The target is a uracil-DNA glycosylase-like domain-containing protein from Campylobacter.

Target sequence: MIRSLYYLKAMGFNFVDTHTNHFEQVQNFQELKQLVSSCTLCQFSKTRKFSLMEPKIKNAKLLILDVFGQKSENESGILLNSKKGEKLKHYIYQILGLCDEDFYFSYLFKCFCNGKFDDFSLQSCLPFFWNELKLIQPAFLLCLGEYTFKSLGFKDYHILKGEVFAYKNFFIMPSYDLDFIEKNPSYEKNFIQDLKKIKGFL

Starting nanobody, numbered sequentially along the chain: QVQLVESGGGLVQPGGSLRLSCVASGFTSSDYLMNWFRQAPGKEREFVAGVWVGRGRLYYADSVKGRFTVSRDDAKNTVYLQMNSLKPEDTGVYYCKRQDVGELELLWGQGTQVTVSS

Every structure and effect described here comes from a computed prediction of the interface, not from a measurement.

What happens when the binder's CDR3 takes isoleucine in place of Val101, which rests on the target's Ala166, and valine in place of Leu106, which lies against the target's Leu160 and Glu163? This step scores far below the starting design, which remains the baseline for comparison. No reliable binding arrangement emerges. Valine may be too short at 106, or isoleucine too bulky at 101, but the substitutions cannot be judged separately.

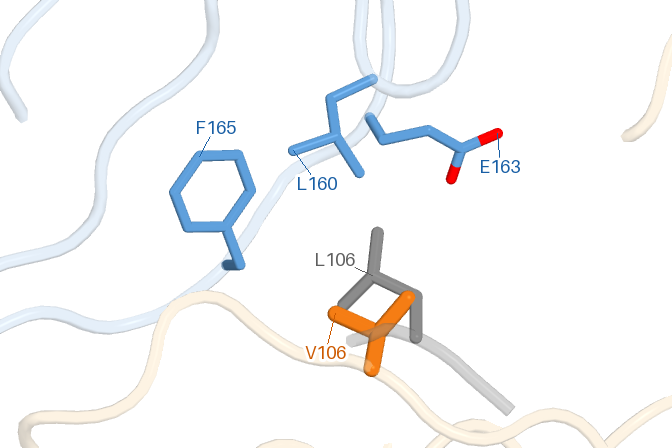
Valine (orange) in place of the binder's Leu106 (gray), with the target's Leu160, Glu163 and Phe165 in blue. Throughout, dashed lines are the polar contacts of just the one model drawn; the discussion ignores those that don't recur across predictions.

Ser29, in the binder's CDR1, has no consistent contact with the target, so what does valine in its place do? The variant is predicted to bind far worse and cannot be placed with confidence. The contacts offer no explanation, although a branched side chain might alter the loop's shape.

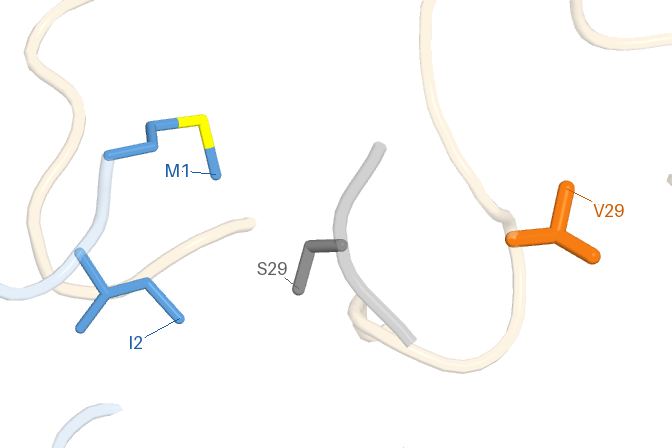
Valine in place of Ser29, overlaid on the baseline pose, with the target's Met1 and Ile2.

The binder's Trp52, in CDR2, covers the target's Ala166, Asn169, Phe170 and Phe171, while its Glu103, in CDR3, only grazes the target's Met1. How does it fare with phenylalanine in place of Trp52 and serine in place of Glu103? It scores far below the baseline, with its position on the target uncertain. Shrinking the broad tryptophan ring is the likelier cause, though neither substitution is tested alone.

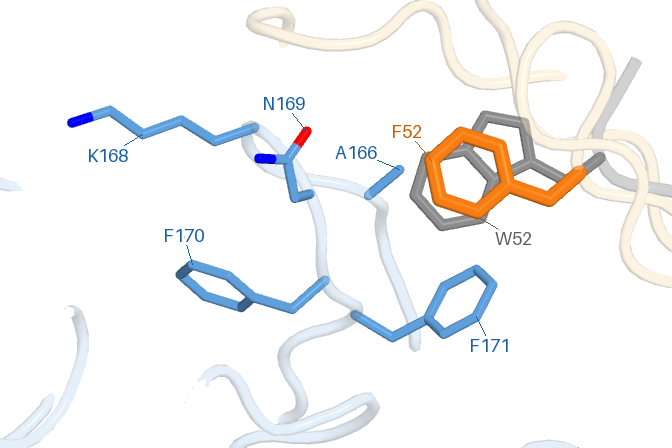
Phenylalanine in place of Trp52, with the target's Ala166, Asn169, Phe170 and Phe171.

What about proline in place of the binder's Leu106, the neighbor of the target's Leu160 and Glu163? Predicted binding is far worse, and no dependable pose is found. Proline has little reach and restricts the backbone, either of which could unsettle this end of CDR3.

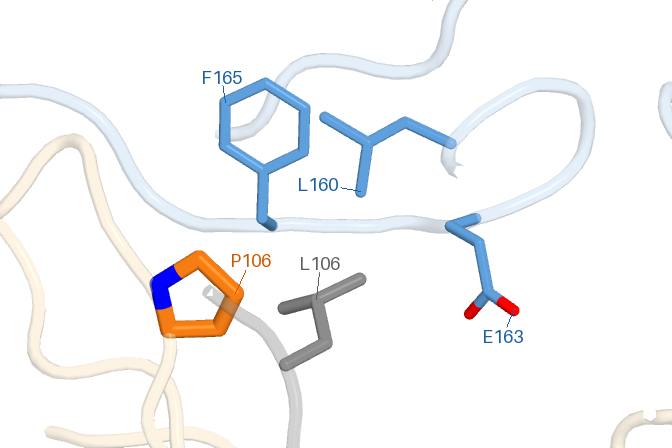
Proline in place of Leu106, with the target's Leu160, Glu163 and Phe165.

In the binder's CDR3, Asp100 has no regular partner on the target, whereas Leu104 leans on the target's Phe154 and Phe165. What follows from tyrosine in place of Asp100 and valine in place of Leu104? The pair scores far below the baseline and leaves the complex poorly defined. Valine may fall short of the aromatic rings, but the added tyrosine could also be responsible.

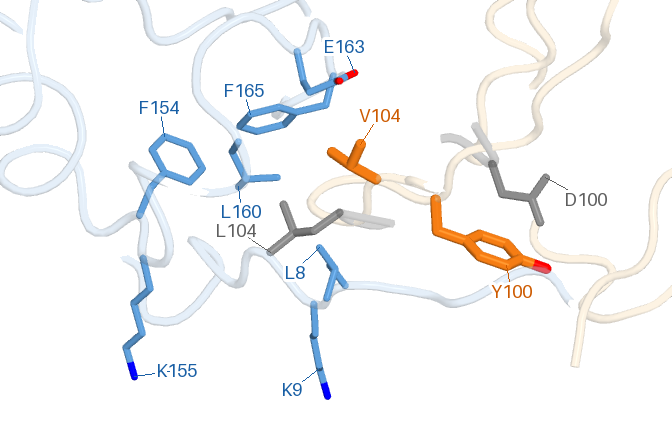
Tyrosine in place of Asp100 and valine in place of Leu104, with target residues including Phe154, Leu160 and Phe165.

The binder's Lys97, in CDR3, forms a salt bridge with the target's Glu163, which Leu106 touches along with the target's Leu160. What is the effect of serine in place of Lys97 and valine in place of Leu106? The design is predicted to bind far worse, with no convincing fit. Serine cannot supply the positive charge, yet valine at 106 also features in the first step, so the lost salt bridge cannot take all the blame on this evidence.

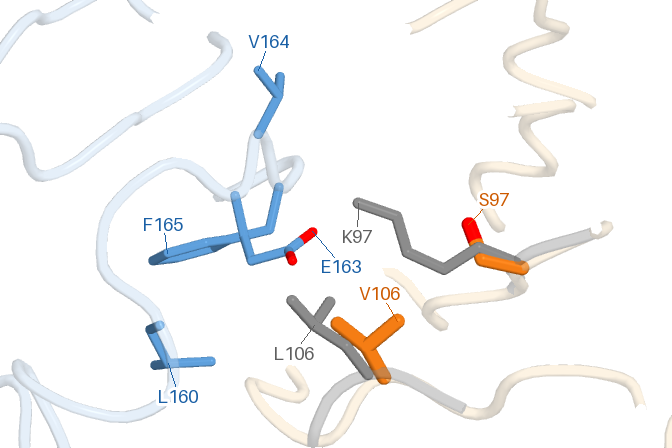
Serine in place of Lys97 and valine in place of Leu106, overlaid on the baseline pose, with the target's Leu160, Glu163 and Phe165.

How does the binder respond to lysine in place of Leu33, a CDR1 residue nestled against the target's Phe165, Ala166 and Phe171? This step lands far below the baseline, and the prediction does not settle on a pose. Burying a charge against these nonpolar side chains is probably costly.

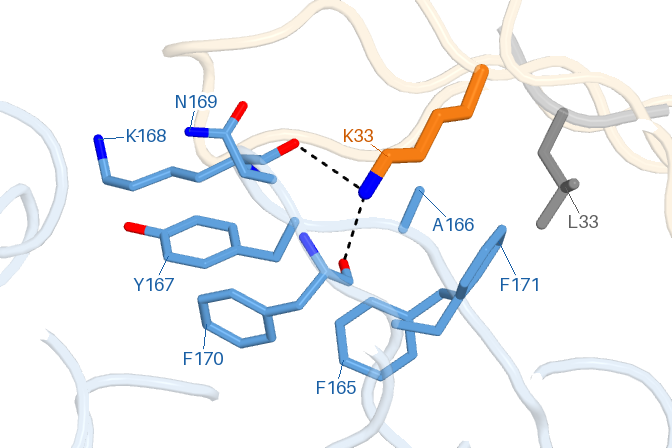
Lysine in place of Leu33, with target residues including Phe165, Ala166 and Phe171.

What if the binder has valine in place of that same Leu33, together with methionine in place of Leu104, which contacts the target's Phe154 and Phe165? The combination scores above the baseline, and both substitutions carry forward. Of leucine's partners, Val33 here keeps only Phe171, while Met104 retains both phenylalanines and also reaches the target's Leu160. Both positions stay hydrophobic, and flexible methionine may fit the surface more closely, but the gain belongs to the pair.

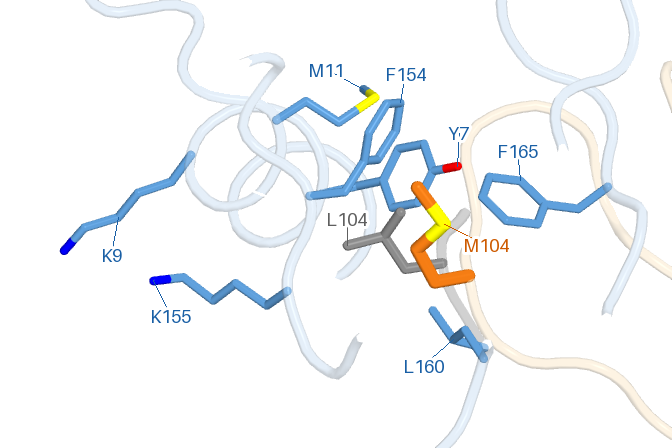
Methionine in place of Leu104, with target residues including Phe154, Leu160 and Phe165.

The binder's Tyr59, in CDR2, now lies against the target's Phe171 and Phe201, and its Gly102, in CDR3, just brushes the target's Ala166. What comes of leucine in place of Tyr59 and glutamine in place of Gly102? Binding is predicted to be far worse, and the binder has no clear placement. The step removes both an aromatic ring and a flexible glycine, and either loss could matter.

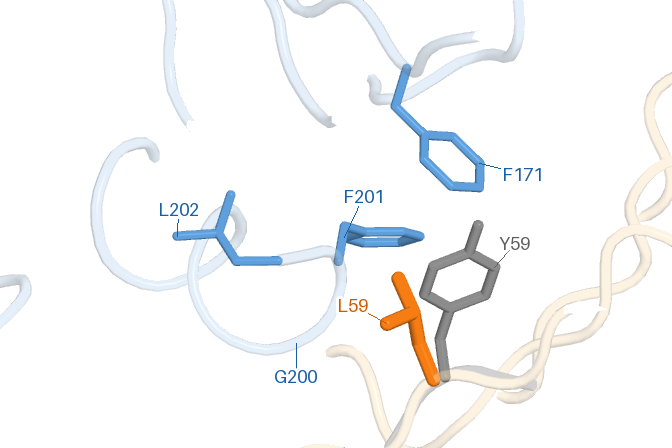
Leucine in place of Tyr59, overlaid on the baseline pose, with the target's Phe171, Gly200 and Phe201.

On this baseline, the binder's Leu106 touches only the target's Glu163. What does proline in place of Leu106 do here? It scores far below the baseline. Pro106 makes no lasting contact, and a new hydrogen bond from the binder's Arg55 to the backbone of the target's Lys168 does not compensate. Proline's poor showing in both backgrounds suggests that this position needs reach, backbone freedom or both.

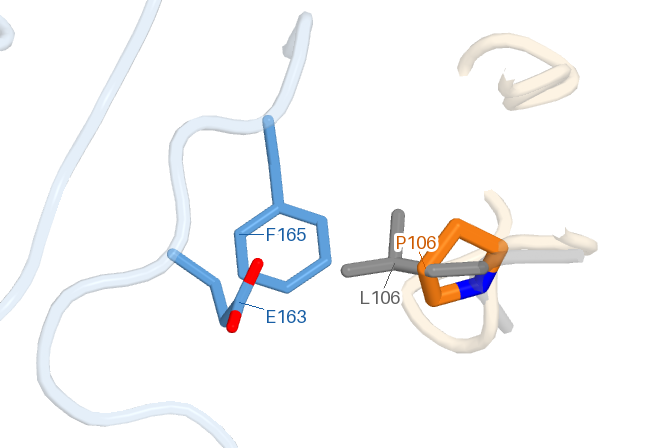
Proline in place of Leu106, with the target's Glu163 and Phe165.

The binder's Asn35 sits beside the ring of the target's Phe201. What difference does valine in place of Asn35 make? The variant scores about level with the baseline and is not kept. Valine touches the same ring, so this contact seems indifferent to whether a side chain of roughly this size is polar.

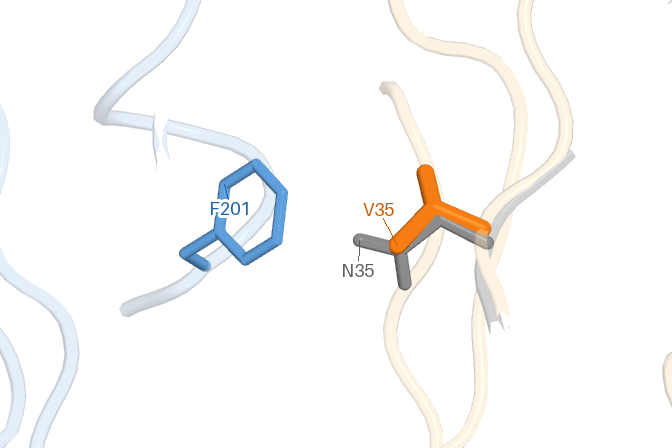
Valine in place of Asn35, with the target's Phe201.

What happens with leucine in place of the binder's Tyr59 alone, opposite the target's Phe171 and Phe201? The design is predicted to bind far worse, without a trustworthy pose. This substitution is therefore enough to cause a large drop without the glutamine at 102. Hydrophobicity alone seems insufficient, and the phenylalanines probably favor tyrosine's longer, flat side chain.

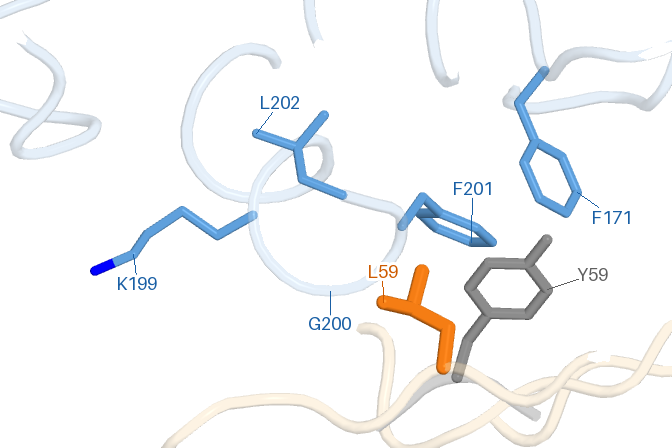
Leucine in place of Tyr59, overlaid on the baseline pose, with target residues including Phe171 and Phe201.

How does tryptophan in place of the binder's Leu106, still touching just the target's Glu163, compare? It scores above the baseline and is carried forward. Trp106 spreads across the target's Leu160, Glu163 and Phe165. Its large ring probably covers surface that leucine leaves exposed, which fits the poor results of the designs with valine or proline here.

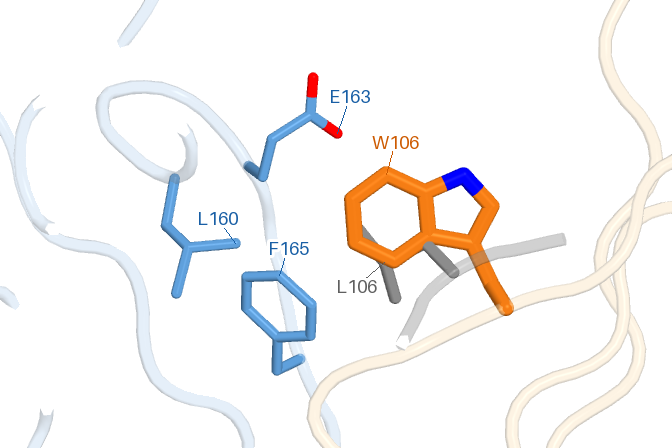
Tryptophan in place of Leu106, with the target's Leu160, Glu163 and Phe165.

The binder's Gln99, in CDR3, presses against the target's Phe165 and Ala166 and hydrogen-bonds to the Ala166 backbone. What does tyrosine in place of Gln99 bring? Predicted binding is far worse, and the arrangement of the complex becomes uncertain. A rigid ring probably cannot reproduce the amide's bond to the strand and may crowd the site.

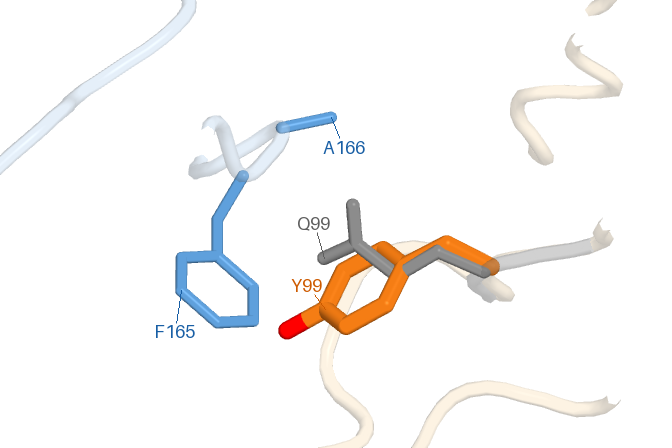
Tyrosine in place of Gln99, overlaid on the baseline pose, with the target's Phe165 and Ala166.

In the current baseline, the binder's Arg55, in CDR2, touches the target's Asn169 and hydrogen-bonds to the backbone of its Lys168. What is the result of leucine in place of Arg55? The variant is predicted to bind better and becomes the baseline. Leu55 keeps the Asn169 contact but gives up the hydrogen bond, so the contacts alone do not explain the gain. Removing a positive charge near Lys168 may help.

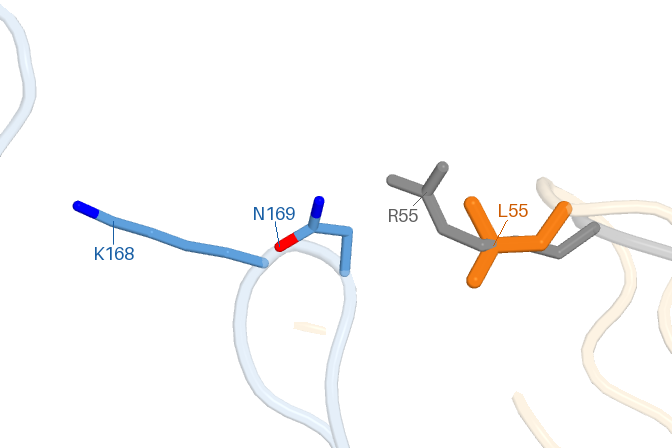
Leucine in place of Arg55, with the target's Lys168 and Asn169.

What about arginine in place of the binder's Met104, which at this point rests on the target's Phe154 and Phe165? This step scores below the baseline. Arg104 leaves both rings and touches the target's Leu160 instead, and the binder's Val33 loses a contact it had regained with the target's Ala166. The aromatic patch appears to prefer an uncharged, hydrophobic partner.

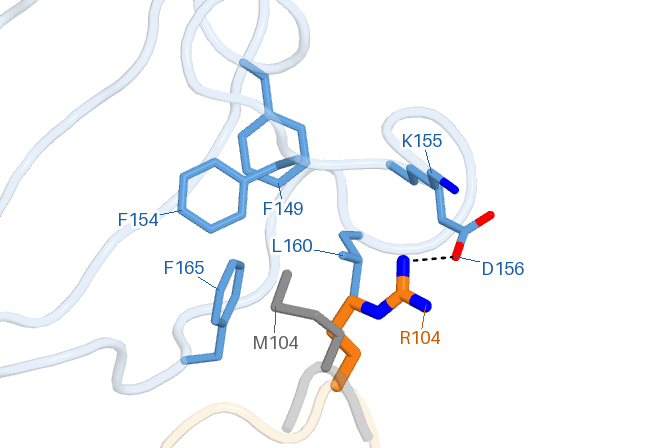
Arginine in place of Met104, with target residues including Phe154, Leu160 and Phe165.

How does arginine in place of the binder's Gln99 fare against the target's Phe165 and Ala166, where glutamine bonds to the backbone? It scores far below the baseline and yields no credible pose. Arginine can donate hydrogen bonds, but it is longer and charged. Taken with tyrosine, this suggests a tight site suited to glutamine's size and neutral amide.

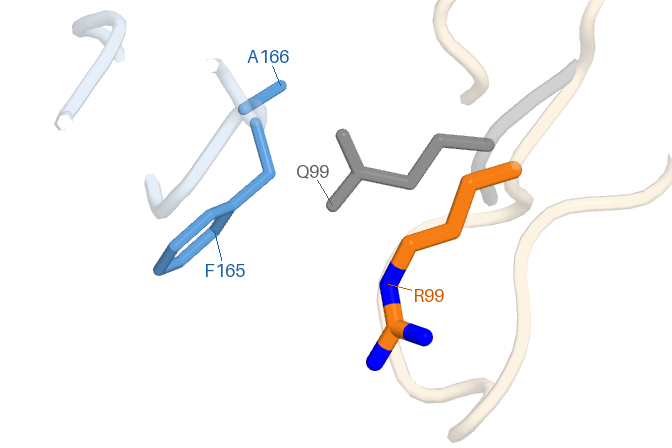
Arginine in place of Gln99, overlaid on the baseline pose, with the target's Phe165 and Ala166.

The binder's Arg57, in CDR2, hydrogen-bonds to the backbone of the target's Phe201. What changes with lysine in place of Arg57? Predicted binding is about the same, and the baseline stands. Lys57 has no persistent target contact, and the binder's Val33 loses touch with the target's Ala166, so neither interaction seems to contribute much.

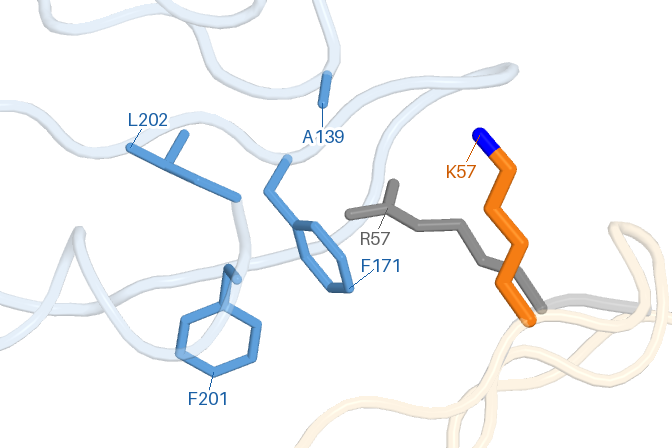
Lysine in place of Arg57, with target residues including Phe171 and Phe201.

The best design overall has valine in place of Leu33, leucine in place of Arg55, methionine in place of Leu104 and tryptophan in place of Leu106. It scores far above the start, and its interface is predicted with confidence.

Its sequence is: QVQLVESGGGLVQPGGSLRLSCVASGFTSSDYVMNWFRQAPGKEREFVAGVWVGLGRLYYADSVKGRFTVSRDDAKNTVYLQMNSLKPEDTGVYYCKRQDVGEMEWLWGQGTQVTVSS

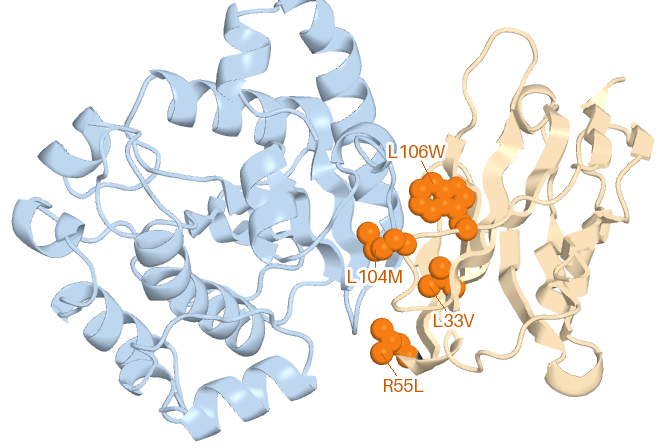
The whole final complex, with the target pale blue, the binder pale orange and the side chains that differ from the start as orange spheres.

The predictions favor a binder that covers the target's hydrophobic surface around Phe165, Ala166 and Phe171, extending to Phe154 and Leu160 and to Phe201. That means aromatic side chains at binder positions 59 and 106 and probably 52, with tyrosine and the two tryptophans filling those roles. It also means nonpolar residues at 33 and 104, where valine and methionine do well together, and leucine over arginine at 55. Among the binder's polar contacts, Gln99's bond to the target's Ala166 backbone has the strongest support. Its Lys97 and Asp62 form salt bridges with the target's Glu163 and Lys199, respectively, though neither is tested alone. Binder positions 35 and 57 tolerate the substitutions tried. The predictions disfavor positive charge at 33 and 104, larger residues at 99, leucine at 59, proline at 106 and, for unclear reasons, valine at 29.